A tryptophan sits on a loop of our target, a TPM domain-containing protein, offering its broad ring to a binder. The site also includes helices and a strand near the chain's end. Our binder is a nanobody, and residues are numbered sequentially along each chain. Every structure and binding outcome here is a computed prediction, not a measurement.

Target sequence: MVNIKRWFRHAFMPPWRWRILFPQTVLGGIEKAVKHSEYQHGGELRFAVENALALGQVWQGISARQRAIEVFSNLRVWDTEQNSGVLIYVLLADREVHIVADRGIAKCVAQAEWDVVAEAMQKEYRRGDFLHGSLQGIERITVLLATYFPPGADNPNELSNKPVIVK

Starting nanobody: EVQLVESGGGLVQAGGSLRLSCAASGRTSGIKYIGWFRQAPGKERTFVARIRWSDGSTYYADSVKGRFTISRDNAKNTVYLQMNSLKPEDTAIYYCAALVDPSSEFEEVYWGQGTQVTVSS

Backbone model:
């Protein structure tokens, strides 16, 4: 069943809202933090921001969590040498953060641990602290990844660390 | 902004072939990859194939490997998906997507509107 309030949030989300909340200085900070994180674990971490869902997806009842899983799957195929990874996904219209991991990582770290980090990030975002919230989230995820997936001797630097804006 | 327009979808019998096209326009400098995804009724959108812009290297989902071929025409900023030996399971809306690197701080993903492919048995 369609949630009417949610439908209006997505329908009226200004298409440029992500630029205001995640300006280039914030995105640059996230990129650097993800890059730094990469040296501390053997996995891969990506950060994605989506303004709003397509209205057909809202009509279908696609949750922000379901969308995060879809975006994660879609992003992993661009780079064929991608290791097991984690995605931080932000859906601005729903004001939700979701952290999803592939199966290898999910065996070691329960979803509840990611959800605690996501909730903390959402709290910072509600205060308007997008850079701070993002950096703290990345740091906490890095600790979780490093605990179970230490870096290899030749951890590559060529993988993209840039946040992705889903259009 | 980048605009992606798919074409070439339609109805075909099992065992047949179709060729999809994806034309990229707008600010196409900085394209890193163009690829194809598909969404069957009631299912999630899944990866089909992609081509890297810098060197033309290709990558395919296991379910289409050997049957589908992705290629490009650099002069036209157009990517093609040749689909052979089609099966009813290939029935889906096919979406073109582009990963674009417009700056040092972030990447963007753009999607086309999709084109319907229906494979009848």
């Amino acid at each position: 069943m369609v949630n009417i309030k949610r439908w209006f949030r997505h329908a009226f989300m200004p298409p440029w809202r992500w630029r205001i909340l995640f300006p280039q200085t914030v995105l640059g900070g996230i990129e650097k933090a993800v890059k730094h994180s990469e040296y501390q674990h053997g996995g891969e971490l990506r950060f994605a921001v989506e303004n709003a869902l397509a209205l057909g997806q809202v009509w279908q009842g696609i949750s922000a969590r379901q969308r995060a899983i879809e975006v994660f799957s879609n992003l992993r195929v661009w780079d064929t040498e991608q290791n097991s990874g984690v995605l931080i996904y932000v859906l601005l219209a729903d004001r939700e953060v979701h952290i999803v991991a592939d199966r290898g990582i999910a065996k070691c770290v329960a979803q509840a641990e990611w959800d605690v980090v996501a909730e903390a990030m959402q709290k910072e975002y509600r205060r308007g602290d997008f850079l701070h919230g993002s950096l703290q989230g990345i740091e906490r995820i890095t600790v979780l990844l490093a605990t179970y997936f230490p870096p290899g001797a030749d951890n590559p630097n060529e993988l993209s660390n840039k946040p992705v804006i889903v259009k | 902004e980048v605009q992606l327009v798919e074409s070439g979808g339609g109805l075909v019998q099992a065992g047949g072939s179709l060729r999809l096209s994806c034309a990229a326009s707008g600010r196409t400098s900085g394209i890193k990859y163009i690829g194809w995804f598909r969404q069957a009724p009631g299912k999630e959108r899944t990866f089909v194939a992609r081509i890297r812009w810098s060197d033309g290297s290709t990558y395919y989902a296991d379910s289409v490997k050997g049957r589908f071929t992705i290629s490009r025409d650099n002069a036209k900023n157009t990517v093609y998906l040749q689909m052979n030996s089609l099966k009813p399971e290939d029935t889906a809306i096919y979406y073109c997507a582009a990963l674009v690197d417009p700056s040092s701080e972030f990447e963007e993903v753009y999607w086309g509107q999709g084109t319907q492919v229906t494979v009848s048995s």

At the outset, binder Y33, F37, R50, A97 and L99 surround that tryptophan, target W78, while the binder's CDR3 loop pairs its backbone with the target's strand. This is our working design, the best so far, against which each candidate is judged.

What happens to binding when the nanobody carries F106→L?

Result: Predicted binding deteriorates. In CDR3, F106 nestles among target W18, Q24, L27, P163 and I165. With leucine, no reliable pose emerges. Leucine is also hydrophobic, so the pocket may prefer a broad, flat ring.

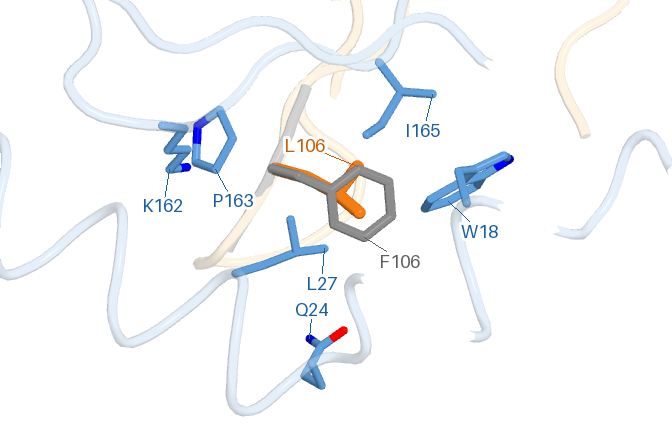
F106→L near target W18, L27 and I165, with the old side chain gray, the new orange and target residues blue. Dashes in these pictures mark polar contacts in a single prediction; the text counts only contacts that most of the models share.

Would G35→Y with F106→A leave binding unaffected?

Result: No, predicted binding drops sharply. Alanine removes the pocket's ring, while tyrosine adds bulk in CDR1 where glycine grazes target W78. The candidate cannot be placed confidently, and either swap could be responsible.

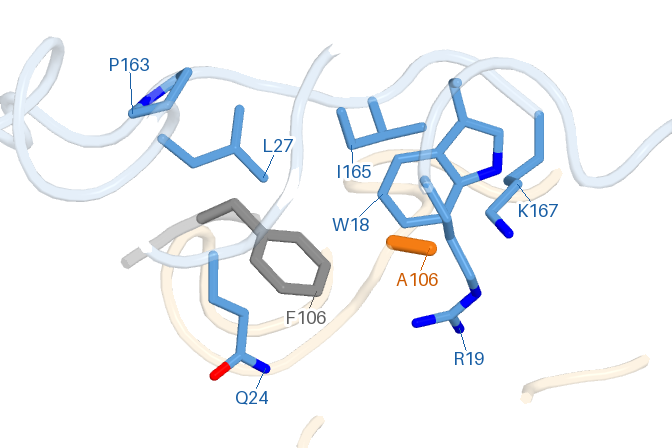
F106→A laid onto the earlier pose, near target W18, L27 and I165.

Do Y59→N and D101→P disrupt association?

Result: Yes, modelled association is severely disrupted. In the working design, CDR2's Y59 rests against target T80, and CDR3's D101 forms a salt bridge with target K162. Proline removes that charge and may distort the loop, but no dependable pose confirms this.

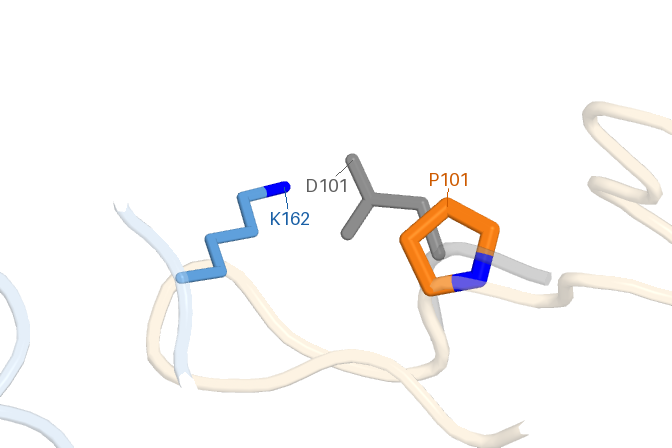
D101→P beside target K162.

Better, worse or tie for A97→L, L99→V and F106→G?

Result: Far worse, by prediction. Binder A97 and L99 both touch target W78, so this candidate reshapes that contact while stripping position 106 of its side chain. Its placement is uncertain, and the effects cannot be separated.

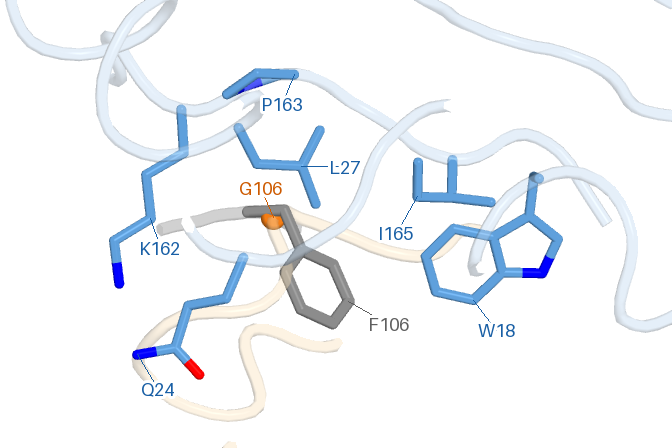
F106→G near target W18, L27 and P163.

Is the binder improved by Y59→I and F106→N?

Result: It appears not; predicted binding worsens greatly, leaving no convincing pose. Small, polar asparagine seems ill suited to the greasy pocket around target L27, although replacing the tyrosine against target T80 may also contribute.

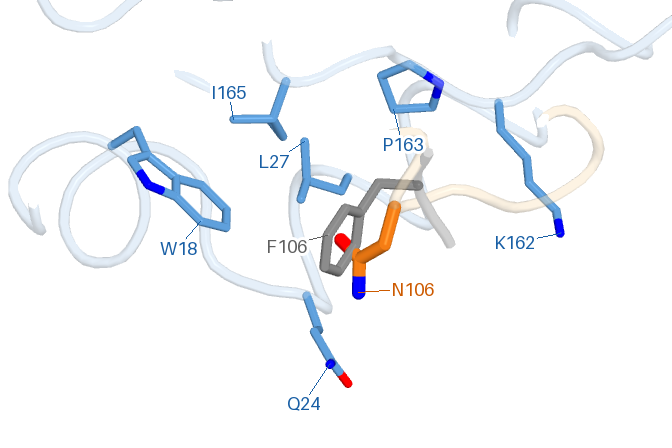
F106→N laid onto the earlier pose, near target W18, L27 and I165.

What happens with R50→F, E107→F and V109→Q?

Result: Predicted binding deteriorates steeply, and the pose becomes uncertain. CDR2's R50 normally hydrogen-bonds to target W78's backbone, while CDR3's E107 forms a salt bridge with target R46 and a hydrogen bond with target S160. Phenylalanine side chains can do none of this. Binder V109 pairs through its backbone, so glutamine's effect is less clear.

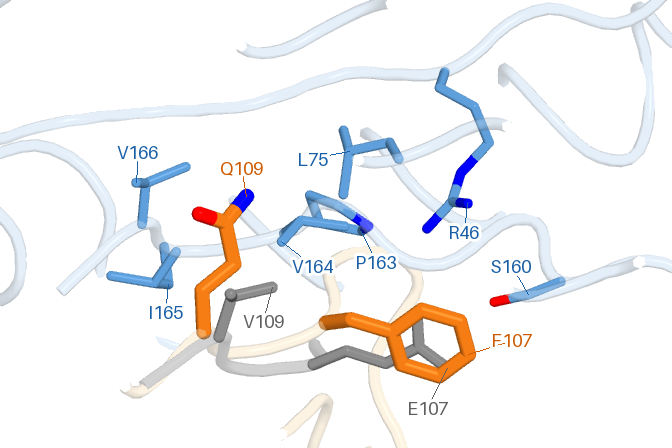
E107→F and V109→Q laid onto the earlier pose, near target R46, S160 and V166.

Is it true that I34→V with G35→V leaves binding unaffected?

Result: No, computed binding drops. Both CDR1 positions originally skim target W78. Now the nanobody sits differently, with V34 making no lasting contact and V35 brushing target T147. Perhaps the original arrangement has little room for a branched side chain at 35.

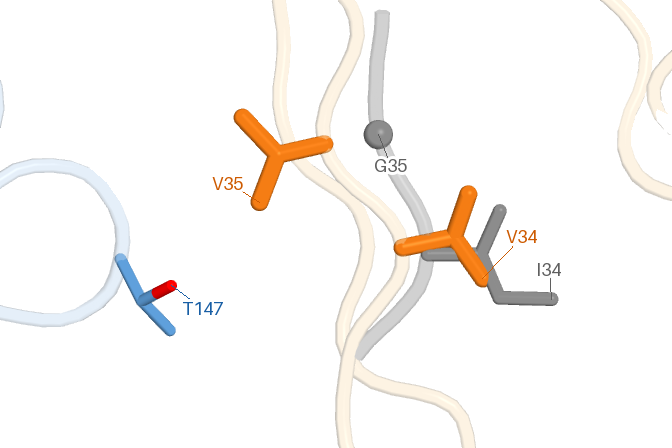
I34→V and G35→V with target T147, the old binder laid onto the new pose.

Do S104→D and F106→M disrupt association?

Result: Yes, predicted association weakens. Methionine still reaches target W18, L27 and I165 but loses Q24 and P163, suggesting a poorer fit than the ring. Binder D104 lightly touches target K162, as serine does, but also approaches the like-charged target E31, which may share the blame.

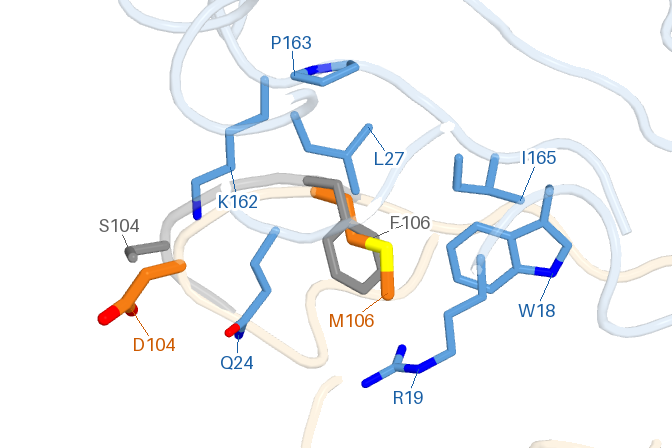
S104→D and F106→M near target W18, L27 and K162.

Which tag suits G35→N, L99→F and F106→Y: better, worse or tie?

Result: Worse, as modelled. Binder Y106 keeps most pocket contacts, F99 adds target L75, and N35 grazes target V77 and W78. However, binder Y33 and R50 lose their hydrogen bonds to target W78's backbone, and binder F37 loses touch with it. Added bulk near the tryptophan may be the trouble.

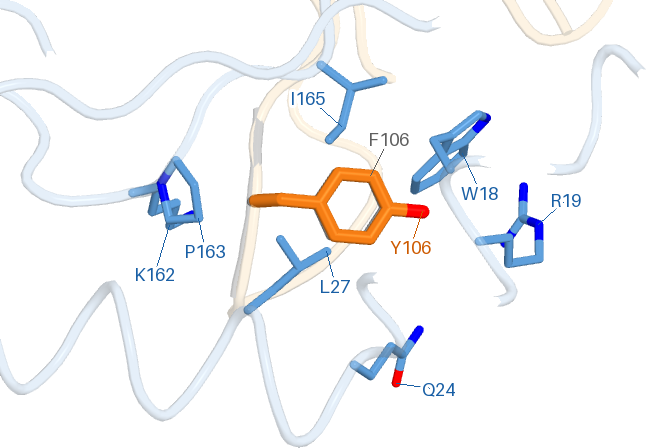
F106→Y near target W18, L27 and I165.

Is the binder improved by E105→N and V109→L?

Result: It appears so, with a large predicted gain, and this becomes the working design. In CDR3, N105 stays against target L27 and G28 and adds a hydrogen bond to target E31, which glutamate might repel. Binder L109 keeps the backbone bonds to target I165 and K167, while its longer side chain reaches target W78 and V166. Either swap, or both, could supply the gain.

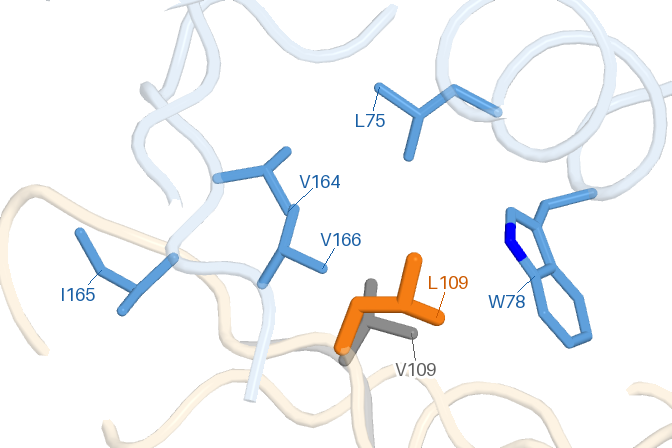
V109→L near target L75, W78 and V166.

What happens when the binder carries R50→Y?

Result: Predicted binding deteriorates badly, with no trustworthy pose. Arginine lies against target W78 and hydrogen-bonds to its backbone. A rigid tyrosine presumably cannot reproduce that flexible reach.

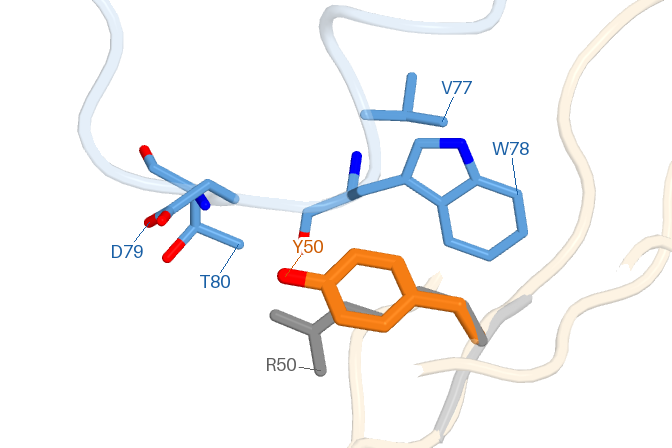
R50→Y laid onto the earlier pose, near target V77, W78 and D79.

Would L99→W with L109→E leave binding unaffected?

Result: No, expected binding plunges, and the pose is unresolved. Both leucines touch target W78, and binder L109 also meets target V166. Tryptophan may crowd this hydrophobic patch, while glutamate would bring a charge that is costly to bury.

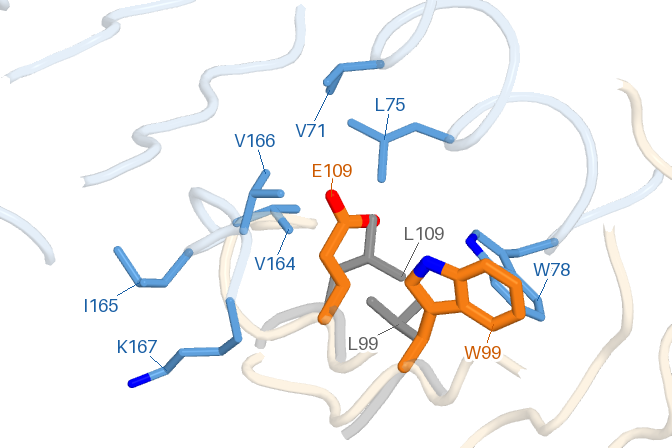
L99→W and L109→E laid onto the earlier pose, near target L75, W78 and V166.

Does Y110→R disrupt association?

Result: Yes, modelled association suffers. At CDR3's end, tyrosine lies along target K167. Arginine keeps that contact but puts positive charge beside positive charge, making repulsion the likely cost.

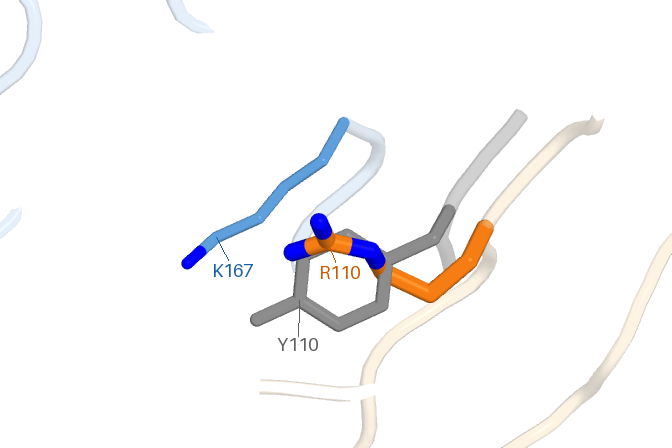
Y110→R beside target K167.

Is A97→T better, worse or a tie?

Result: Predicted better, so it joins the working design. At CDR3's base, threonine retains alanine's contact with target W78 and adds a hydrogen bond to target N74. That plausibly outweighs binder N105 losing its bond to target E31. Binder F37, meanwhile, trades target W78 for S73.

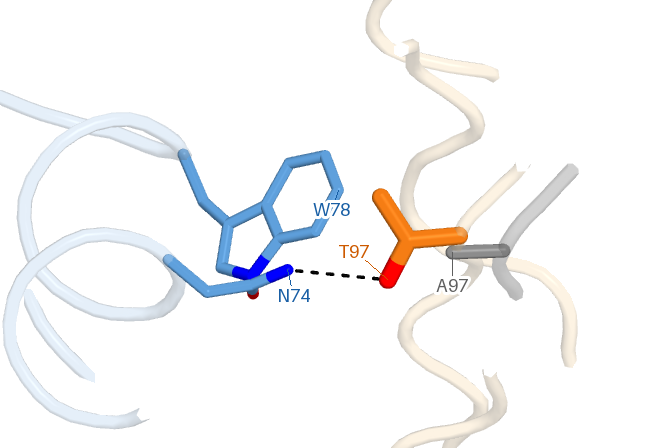
A97→T beside target N74 and W78.

Is the binder improved by R52→E, Y59→H and F106→Y?

Result: It appears so; predicted binding rises, and all three swaps carry forward. In CDR2, E52 and H59 make no steady contact, giving up a glancing touch on target W78 and a hydrogen bond to target E81, respectively. Binder Y106 meets the same residues as the phenylalanine it replaces, so local contacts don't explain the gain. Elsewhere, binder Y33 shifts its hydrogen bonding from target W78 and D79 to N74, and framework R45 gains a backbone hydrogen bond to target E70.

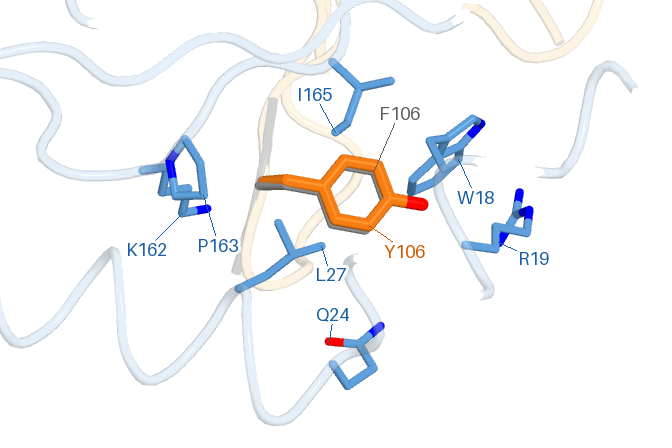
F106→Y near target W18, L27 and P163.

What happens to binding with Y33→V?

Result: Predicted binding deteriorates. Valine in CDR1 touches target W78 but cannot make tyrosine's hydrogen bonds to target N74, and binder R45 lets go of target E70. The new hydrophobic contact apparently fails to compensate.

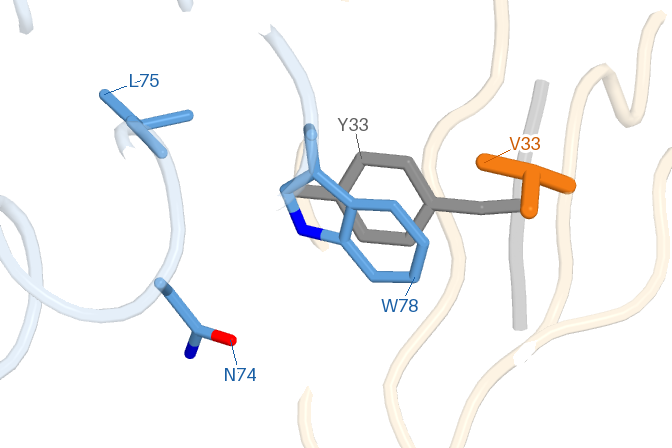
Y33→V near target N74, L75 and W78.

Is it true that T97→A with N105→E leaves binding unaffected?

Result: No, computed binding falls a long way. Alanine forfeits the hydrogen bond to target N74. Glutamate still touches target L27 and G28 but loses the bond asparagine now makes to target Q24, and returns negative charge near target E31. Binder R45's bond to target E70 also disappears. Both reversions may contribute.

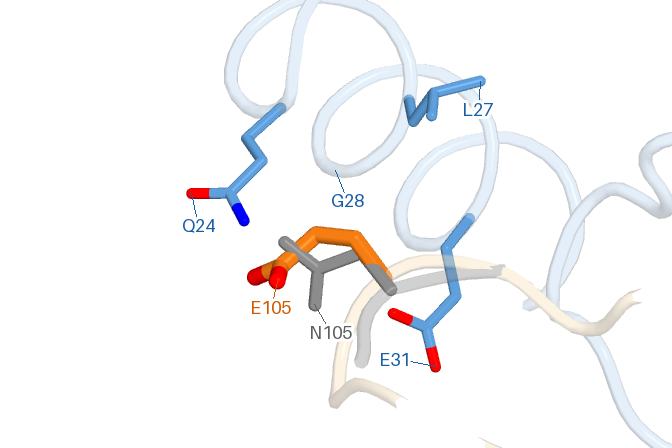
N105→E near target Q24, L27, G28 and E31.

The best design overall therefore carries R52→E, Y59→H, A97→T, E105→N, F106→Y and V109→L. Its interface is confidently modelled, and it is predicted to bind far better than the start.

Final nanobody: EVQLVESGGGLVQAGGSLRLSCAASGRTSGIKYIGWFRQAPGKERTFVARIEWSDGSTHYADSVKGRFTISRDNAKNTVYLQMNSLKPEDTAIYYCTALVDPSSNYEELYWGQGTQVTVSS

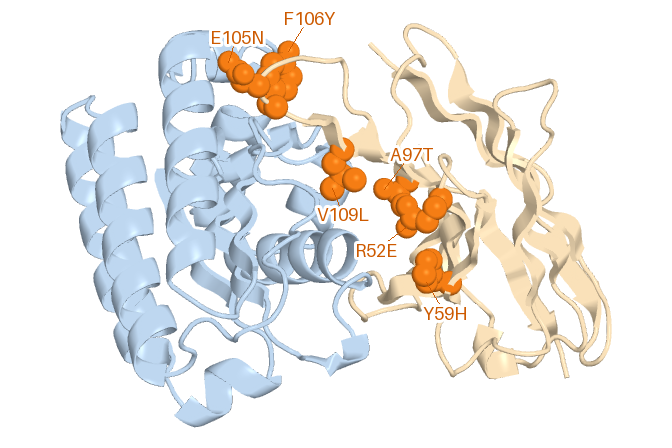
The final complex, target pale blue and binder pale orange, with side chains changed from the start as orange spheres.

So what does this target want? The predictions favor a CDR3 whose backbone at 107 and 109 pairs with the target's strand, with an aromatic ring at 106 among target W18, L27, P163 and I165. They favor keeping acidic D101 and E107 opposite target K162 and R46, and combining neutral, polar N105 with hydrophobic L109. Binder Y33 and T97 offer hydroxyls to target N74, while framework F37, F47 and W111 cover that same helix.

The predictions discourage a nonaromatic residue at binder 106, positive charge at 110, and an aromatic replacement for R50. Extra bulk at binder 35 or 99 and polar side chains at 109 also look unfavorable, though that evidence comes only from combined swaps.